# Tuning a minibinder against a HAD domain-containing protein

The target is a HAD domain-containing protein from Betaproteobacteria.

Target sequence: MTTLFSDFDGVLHPADAATFDCTGRLVADPRLFAWLPVLADILVPYPAVRIVVSSDWRRWLDDDNLRRVLGPLAPRFAGVVQTWGASRVDEILTEARRRKLTTWLAVDDHPTVVAASRRDARFIACEPDTGLSALPVQVRLRATLADLVNRS

Starting minibinder: MLEFKKVFLKNGRPTLEFIERNEDGSYIGEGEYTLDVERISGRELSRILEILDAGDFYIDEDNNLISEKHGLFVKLKQ

Predicted structure:
Amino acid sequence: MTTLFSDFDGVLHPADAATFDCTGRLVADPRLFAWLPVLADILVPYPAVRIVVSSDWRRWLDDDNLRRVLGPLAPRFAGVVQTWGASRVDEILTEARRRKLTTWLAVDDHPTVVAASRRDARFIACEPDTGLSALPVQVRLRATLADLVNRS
Amino acid sequence: MLEFKKVFLKNGRPTLEFIERNEDGSYIGEGEYTLDVERISGRELSRILEILDAGDFYIDEDNNLISEKHGLFVKLKQ
């Protein structure tokens, strides 16, 4: 079983796509989740891959709403990273340990993930403005998934 | 003393919840605040949450959320 820890902002849409107005509501933006089909396409060969949400959106959306925003990937939803208040890498590592995961990867634009990606192939760094739309990121994600799934 | 507890949506709004405690650590109550801004990005909200999680803030008598260490100054409302 391979688990993908997925961020939202700077991964599934540009980091600045999510904006809250003066009433506190999310502003409609056609860029929101525009790269979710990219992730869906990458995962087509891997029906057993589950998604655990590492995005800060987990802090204010419940599981039903997280499934809704995941759209076609909702059947893969396997919960959220349970801890926060540490670095993004530490939150992911703690959750992987809590779940006793042996095969996992993470896609994220957070600076701690960018730094970790240089030392650990399981961390896949995105640029905040291009996320999964960037071909080098897509290539690395596909290669890492193939390597992890063949090993598990 | 105010200790950041969590963020949640209340009527679609990101709402910050704090625990108020006496100097001896005993519980007084909980308070809810929203950011007094016309617009805020999810990226900036995430930055604020990281600062709050670290405890690197205070709230002054005018309900300004402040972190000199991180250059944060934003007005709150209840």
């Amino acid at each position: 079983m391979t688990t993908l820890f997925s961020d939202f902002d700077g991964v599934l849409h540009p980091a600045d796509a999510a904006t809250f107005d003066c009433t506190g509501r999310l502003v409609a933006d056609p860029r929101l989740f525009a790269w979710l089909p990219v992730l869906a396409d990458i995962l087509v060969p891997y029906p057993a891959v589950r998604i655990v949400v590492s995005s800060d959106w987990r802090r204010w959306l419940d599981d039903d709403n997280l499934r809704r925003v995941l759209g076609p990937l909702a059947p893969r939803f396997a919960g959220v990273v349970q801890t926060w208040g540490a670095s993004r890498v530490d939150e992911i590592l703690t959750e992987a340990r809590r779940r006793k995961l042996t095969t996992w990867l993470a896609v994220d634009d957070h600076p701690t993930v960018v730094a970790a990606s240089r030392r650990d192939a399981r961390f896949i760094a995105c640029e905040p403005d291009t996320g999964l739309s960037a071909l080098p990121v897509q290539v690395r994600l596909r290669a890492t998934l193939a390597d992890l799934v063949n090993r598990s | 003393m105010l200790e950041f507890k969590k963020v949640f949506l209340k009527n679609g709004r990101p709402t910050l919840e704090f625990i108020e405690r006496n100097e001896d650590g005993s519980y007084i109550g909980e308070g809810e605040y929203t950011l007094d801004v016309e617009r805020i990005s999810g990226r900036e909200l995430s930055r604020i949450l990281e600062i709050l999680d670290a405890g690197d803030f205070y709230i002054d008598e005018d309900n300004n959320l402040i972190s000199e260490k991180h250059g944060l100054f934003v007005k709150l409302k209840q």

All structures here are computer models, and every effect on binding is predicted from them rather than measured.

## The binder's strands and a neighboring loop

The first trial is E38D: predicted binding holds steady against the starting design, which remains the baseline, meaning the best design so far. The binder's Glu38 sits in a loop and forms a backbone-to-backbone hydrogen bond with the target's Cys22. Aspartate keeps that bond and the negative charge, so the shorter side chain probably gives up nothing the target uses.

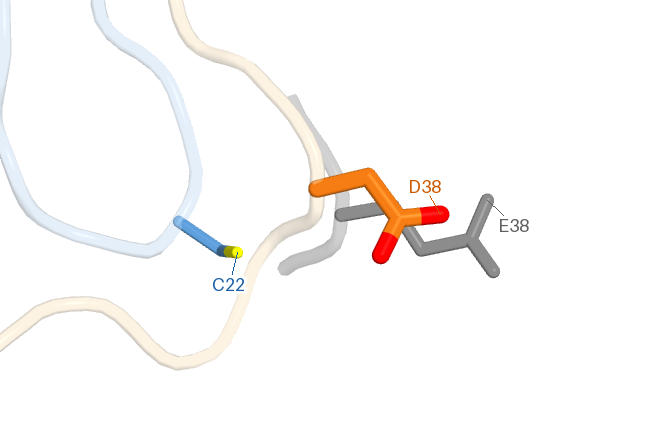
E38D beside the target's Cys22, with the old side chain in gray, the new one in orange and the target in blue. The close-ups each come from a single predicted structure, whose polar contacts are dashed; the description keeps to bonds found in a majority of the models.

In the R39P mutant, modelled binding is diminished. Arg39, on the binder's fourth strand, lies against the target's Thr19 and Val27. Proline touches the target's Asp21 instead, and the neighboring binder residue, Glu38, loses its backbone bond to Cys22. Proline's ring restricts backbone geometry, which may keep this strand from lining up with the target.

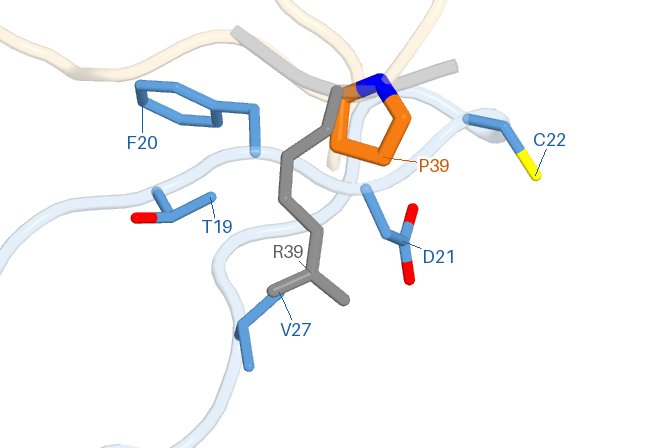
R39P with the target's Thr19, Asp21, Cys22 and Val27.

L9S, on the binder's first strand, is expected to weaken the complex. Leu9 rests against the target's Trp60. Serine stays in contact and adds hydrogen bonds to that tryptophan's backbone, so the contacts alone do not explain the result. One possibility is that the new bonds cannot repay the loss of leucine's nonpolar surface.

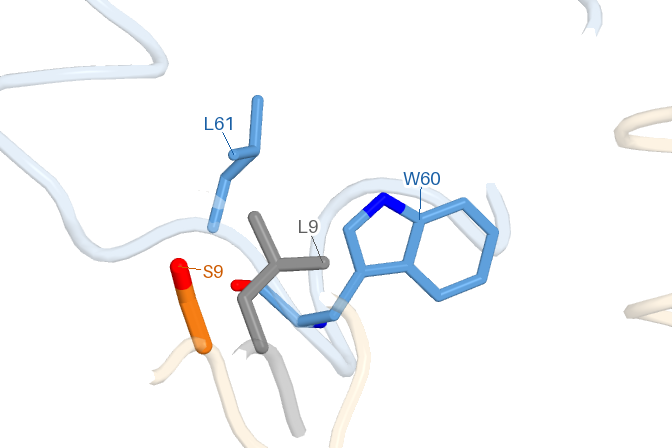
L9S next to the target's Trp60 and Leu61.

## In and around the binder's helix

G42S strengthens predicted binding and becomes the new baseline. Gly42, at the start of the binder's helix, makes a backbone hydrogen bond with the target's Ala18. Serine keeps it, adds a hydrogen bond to the target's Asp9 and reaches Trp60. The gain could come from the polar bond, from filling space that glycine leaves empty, or from a less flexible helix, and this trial cannot separate them.

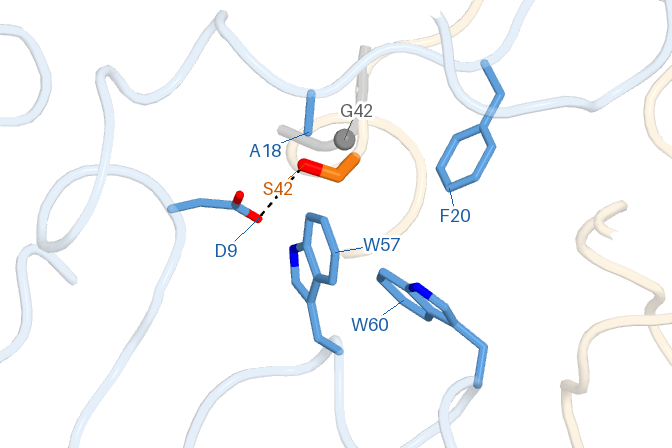
G42S among the target's Asp9, Ala18, Phe20, Trp57 and Trp60.

For L45R, the computed verdict is strongly unfavorable. Leu45, about a turn along the binder's helix, leans on the target's Trp60. Arginine reaches both Trp60 and Phe20, but it brings a charge to an aromatic surface, where shedding its surrounding water is probably costly. Other contacts shift too: the binder's Val7 leaves the target's Arg59, and the binder's Glu50 ends up near the like-charged Asp56 of the target.

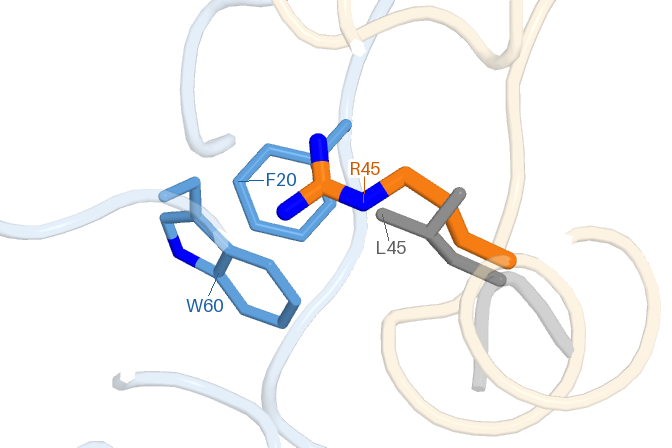
L45R with the target's Phe20 and Trp60.

Next is S46N: modelled binding deteriorates relative to the baseline. The binder's Ser46 sits against the target's Asp56 and hydrogen bonds to it. Asparagine does the same and also bonds to the target's Arg59, so the contacts offer no clear cause for the decline. Asparagine is larger and generally a poor helix former, and either property might outweigh an extra bond.

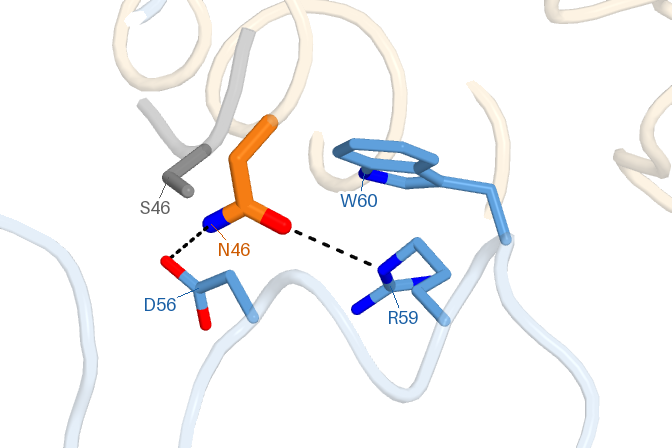
S46N near the target's Asp56, Arg59 and Trp60.

The L45A mutant shows sharply diminished binding in the model. Where the binder's leucine meets the target's Trp60, alanine makes no lasting contact with the target. As with L45R, the binder's Val7 separates from the target's Arg59, and the binder's Arg13 moves its hydrogen bond from the backbone of the target's Thr23 to that of Asp21. Alanine suits helices well, so the likely problem is missing bulk against the tryptophan.

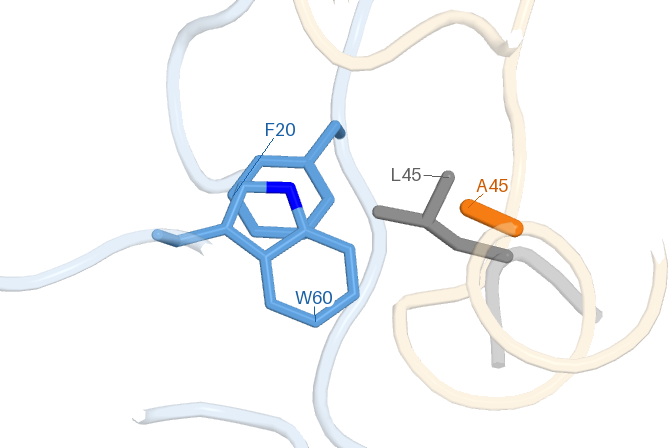
L45A beside the target's Phe20 and Trp60.

S41D, on the strand just before the helix, is expected to loosen the complex. The binder's Ser41 only grazes the target's Ala18 and Thr19, whereas aspartate settles against Thr19. Nearby, the binder's Arg43 turns to the target's Ala15, giving up its salt bridge with Asp109 and its hydrogen bond to the backbone of Asp9. An added negative charge may be unwelcome near these acidic target residues, though it is unclear how much the arginine's shift itself costs.

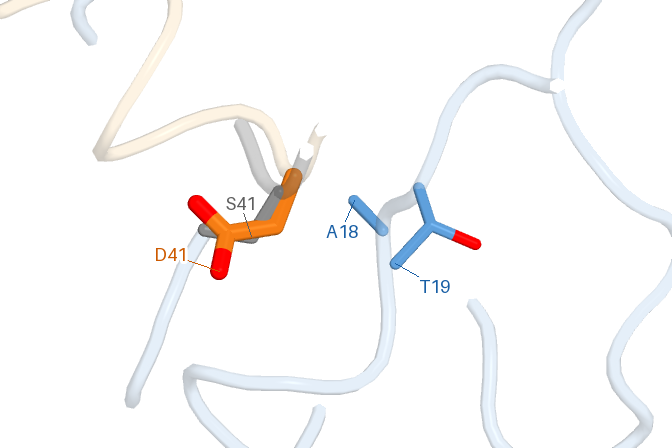
S41D with the target's Ala18 and Thr19.

## Around the target's Arg59, Trp60 and Phe20

F4L leaves predicted binding essentially unchanged and is not carried forward. Phe4, on the binder's first strand, has only glancing contact with the target's Arg59, and so does leucine. The binder's Ser42 picks up a contact with the target's Trp57, to no evident benefit. Position 4 seems peripheral enough for either nonpolar side chain to serve.

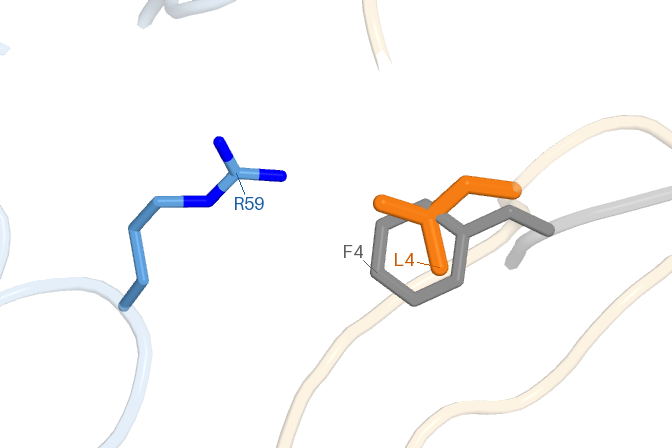
F4L near the target's Arg59.

Looking at L49M, the prediction is strongly unfavorable. Leu49 extends from the binder's helix to both Arg59 and Trp60 of the target. Methionine retains Arg59 but loses Trp60, and the binder's Glu50 again comes close to the target's Asp56, where the negative charges can repel. The swap looks conservative, but leucine is branched while methionine is linear and more flexible. This site appears to need a particular shape as well as a hydrophobic side chain.

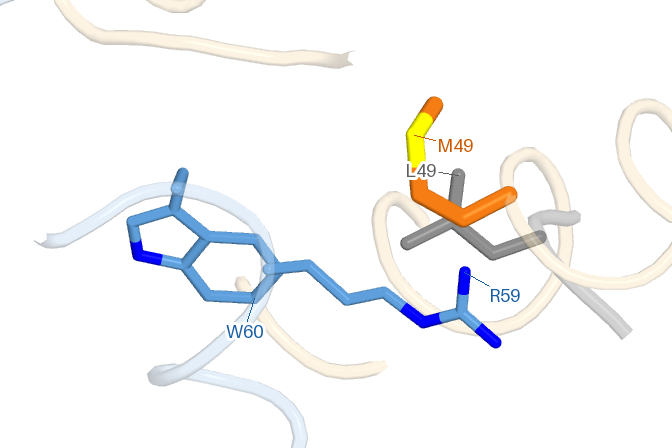
L49M with the target's Arg59 and Trp60.

Then comes S42A: computed binding improves over the baseline, and alanine is carried forward in place of serine. The binder loses its hydrogen bond to the target's Asp9, but it keeps the backbone bond to Ala18 and the contact with Trp60, and now nestles against Ala18 as well.

This puts G42S in a new light, since the serine hydroxyl is evidently dispensable. Both serine and alanine fill space that glycine cannot, and helix preference rises from glycine to serine to alanine. A snug fit and a steadier helix would account for all three residues.

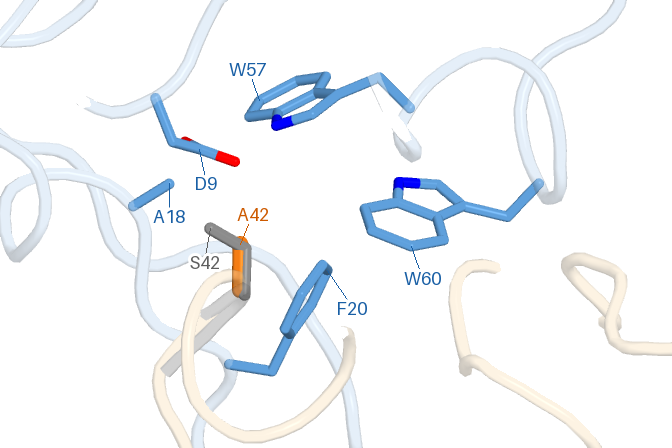
S42A among the target's Asp9, Ala18, Phe20, Trp57 and Trp60.

With the L45Y mutant, predicted binding is reduced. Tyrosine keeps leucine's contact with the target's Trp60 and adds Phe20. Elsewhere, the binder's Pro14 trades the target's Gly24 for Trp60, and the binder's Asp53 loses touch with the target's Gly85. Those shifts suggest that the ring fits only by displacing other parts of the interface. With arginine, alanine and tyrosine all falling short, position 45 seems to favor a medium-sized aliphatic side chain.

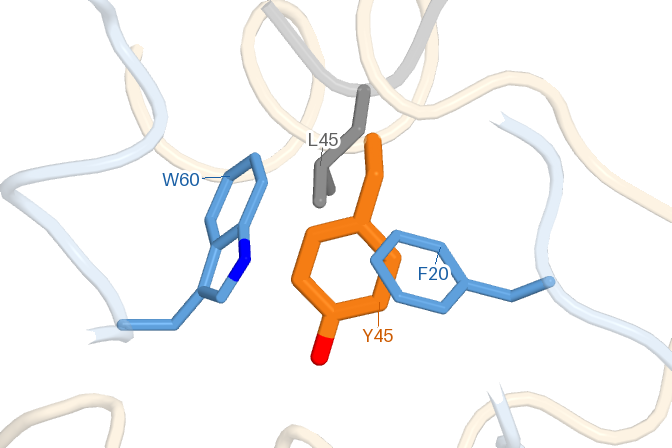
L45Y alongside the target's Phe20 and Trp60.

P14F is expected to strengthen the complex greatly, and it joins Ala42 in the baseline. Pro14, on the binder's second strand, touches the target's Phe20 and Gly24. Phenylalanine instead spans Phe20 and Trp60, giving both target rings an aromatic partner. The binder's Gly12 also gains a backbone hydrogen bond with the target's Gly24, and the binder's Ala42 meets the target's Trp57.

Some contacts disappear: the binder's Leu9 leaves Trp60, and its Arg13 no longer lies against the target's Thr23 and Gly24. Better coverage of the aromatic patch plausibly outweighs these losses. Removing proline may also free the strand to adjust, and this single mutation cannot distinguish the two effects.

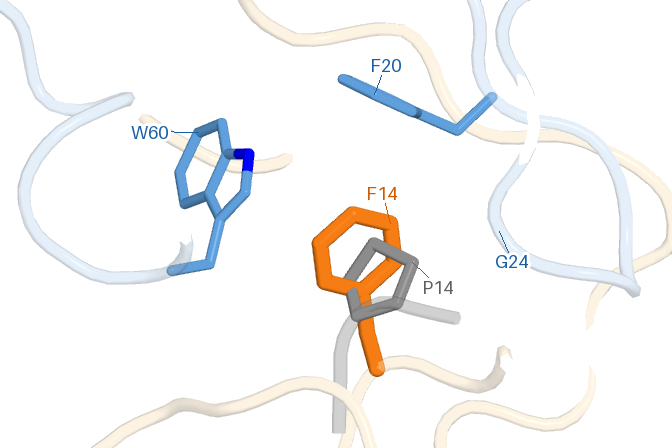
P14F with the target's Phe20, Gly24 and Trp60.

## The binder's charged side chains

R39S leaves modelled binding about where it is, so the baseline keeps arginine. The binder's Arg39 lies along the target's Thr19 and Val27, while serine merely brushes Thr19, Phe20 and Asp21. Losing the long side chain costs little, which supports the idea that proline's trouble at this position lies in the backbone.

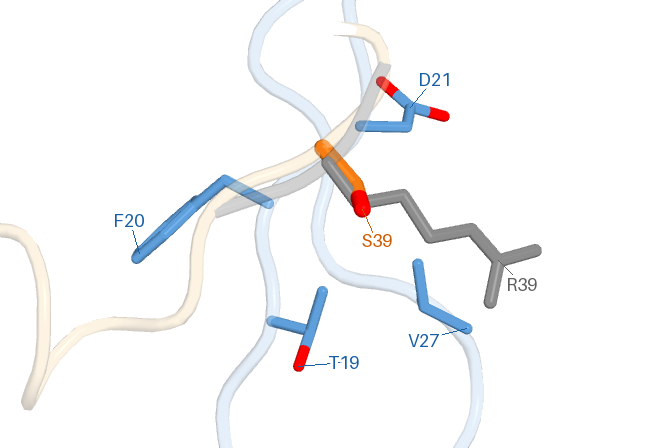
R39S near the target's Thr19, Phe20, Asp21 and Val27.

For D53L, the predicted effect on binding is unfavorable. Asp53, farther along the binder's helix, forms a salt bridge with the target's Arg59 and touches Gly85. Leucine abandons both for the target's Trp84, which the binder's Phe4 now reaches too. The new nonpolar contacts apparently do not make up for the lost charge pair.

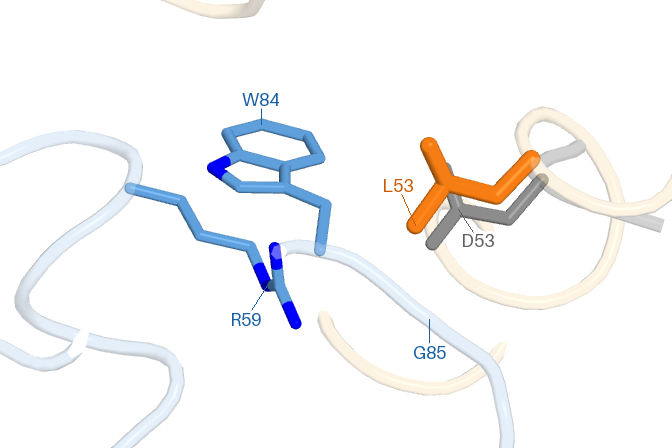
D53L with the target's Arg59, Trp84 and Gly85.

Now R43Q: computed binding is about level with the baseline, and the mutation is not kept. The binder's Arg43 pairs with the target's Asp109 and hydrogen bonds to the backbone of Asp9. Glutamine replaces these interactions with a contact to the target's Ala15, and the binder's Ser46 sits less closely against the target's Asp56. This salt bridge seems to add little overall, perhaps because water satisfies the charges nearly as well.

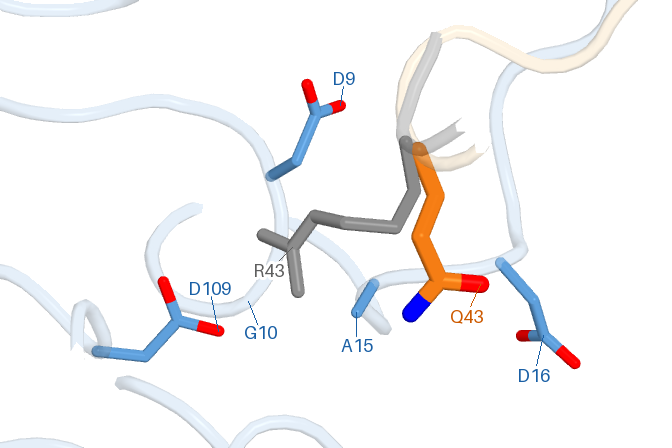
R43Q among the target's Asp9, Gly10, Ala15, Asp16 and Asp109.

In the R39Q mutant, predicted binding is preserved, and the baseline again stays as it is. Glutamine keeps arginine's contact with the target's Thr19 but loses Val27. Together with R39S, this suggests that binder position 39 needs neither a positive charge nor a long reach.

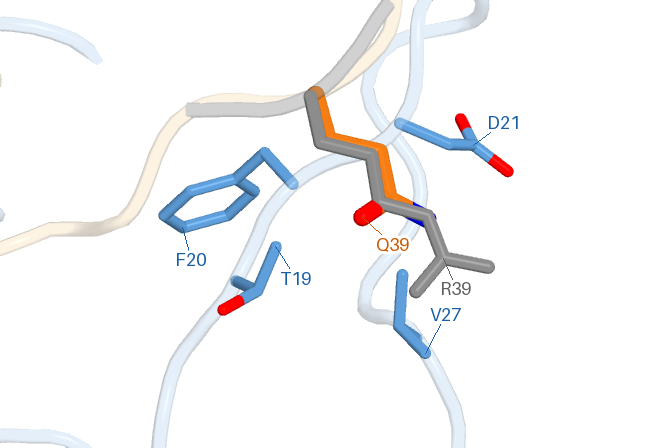
R39Q beside the target's Thr19, Phe20, Asp21 and Val27.

D53T is expected to weaken the complex. Threonine keeps the binder in touch with the target's Gly85 and still engages Arg59, but through a neutral hydrogen bond in place of aspartate's salt bridge. Since a polar and a nonpolar replacement both lose ground, the negative charge is probably what matters at position 53.

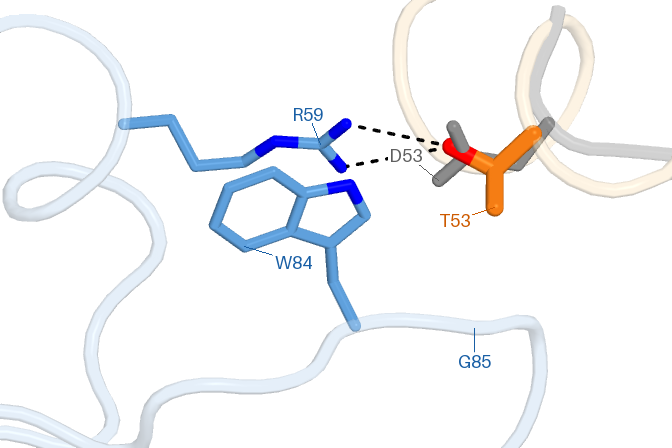
D53T next to the target's Arg59, Trp84 and Gly85.

## The interface as a whole

The best design overall carries P14F and G42A, the latter reached by way of serine. Its predicted binding is far better than that of the starting design, and its interface is modelled with confidence.

Final sequence: MLEFKKVFLKNGRFTLEFIERNEDGSYIGEGEYTLDVERISARELSRILEILDAGDFYIDEDNNLISEKHGLFVKLKQ

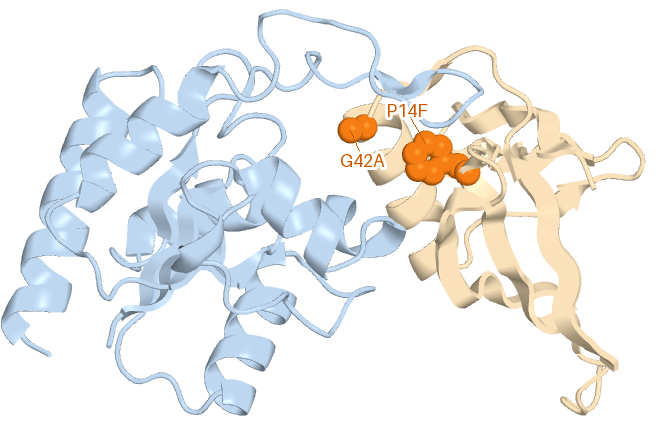
The final complex, with the target in pale blue, the binder in pale orange and the side chains changed by P14F and G42A as orange spheres.

Above all, the predictions favor a well-fitted nonpolar surface against the target's Phe20 and Trp60. On the binder, that means phenylalanine at position 14 to span both rings, and leucines at 45 and 49 against Trp60. At position 42 they favor small, helix-friendly alanine, which in the final model touches the target's Trp57 and bonds through its backbone to Ala18.

Around that center, backbone hydrogen bonds link the binder's Gly12, Glu38 and Ile40 to the target's Gly24, Cys22 and Phe20, respectively. The models prefer a negative charge at binder position 53, facing the target's Arg59, and serine over asparagine at 46, facing Asp56. They tolerate the substitutions tried at binder positions 4, 38 and 43, as well as serine or glutamine at 39.

The predictions argue against proline at binder position 39, aspartate at 41 and, at least alongside Pro14, serine at 9. They also disfavor an aromatic tyrosine at 45. Their heaviest penalties fall on a charged or very short side chain at 45 and on methionine at 49, so the leucines facing the target's Trp60 are the residues to protect first.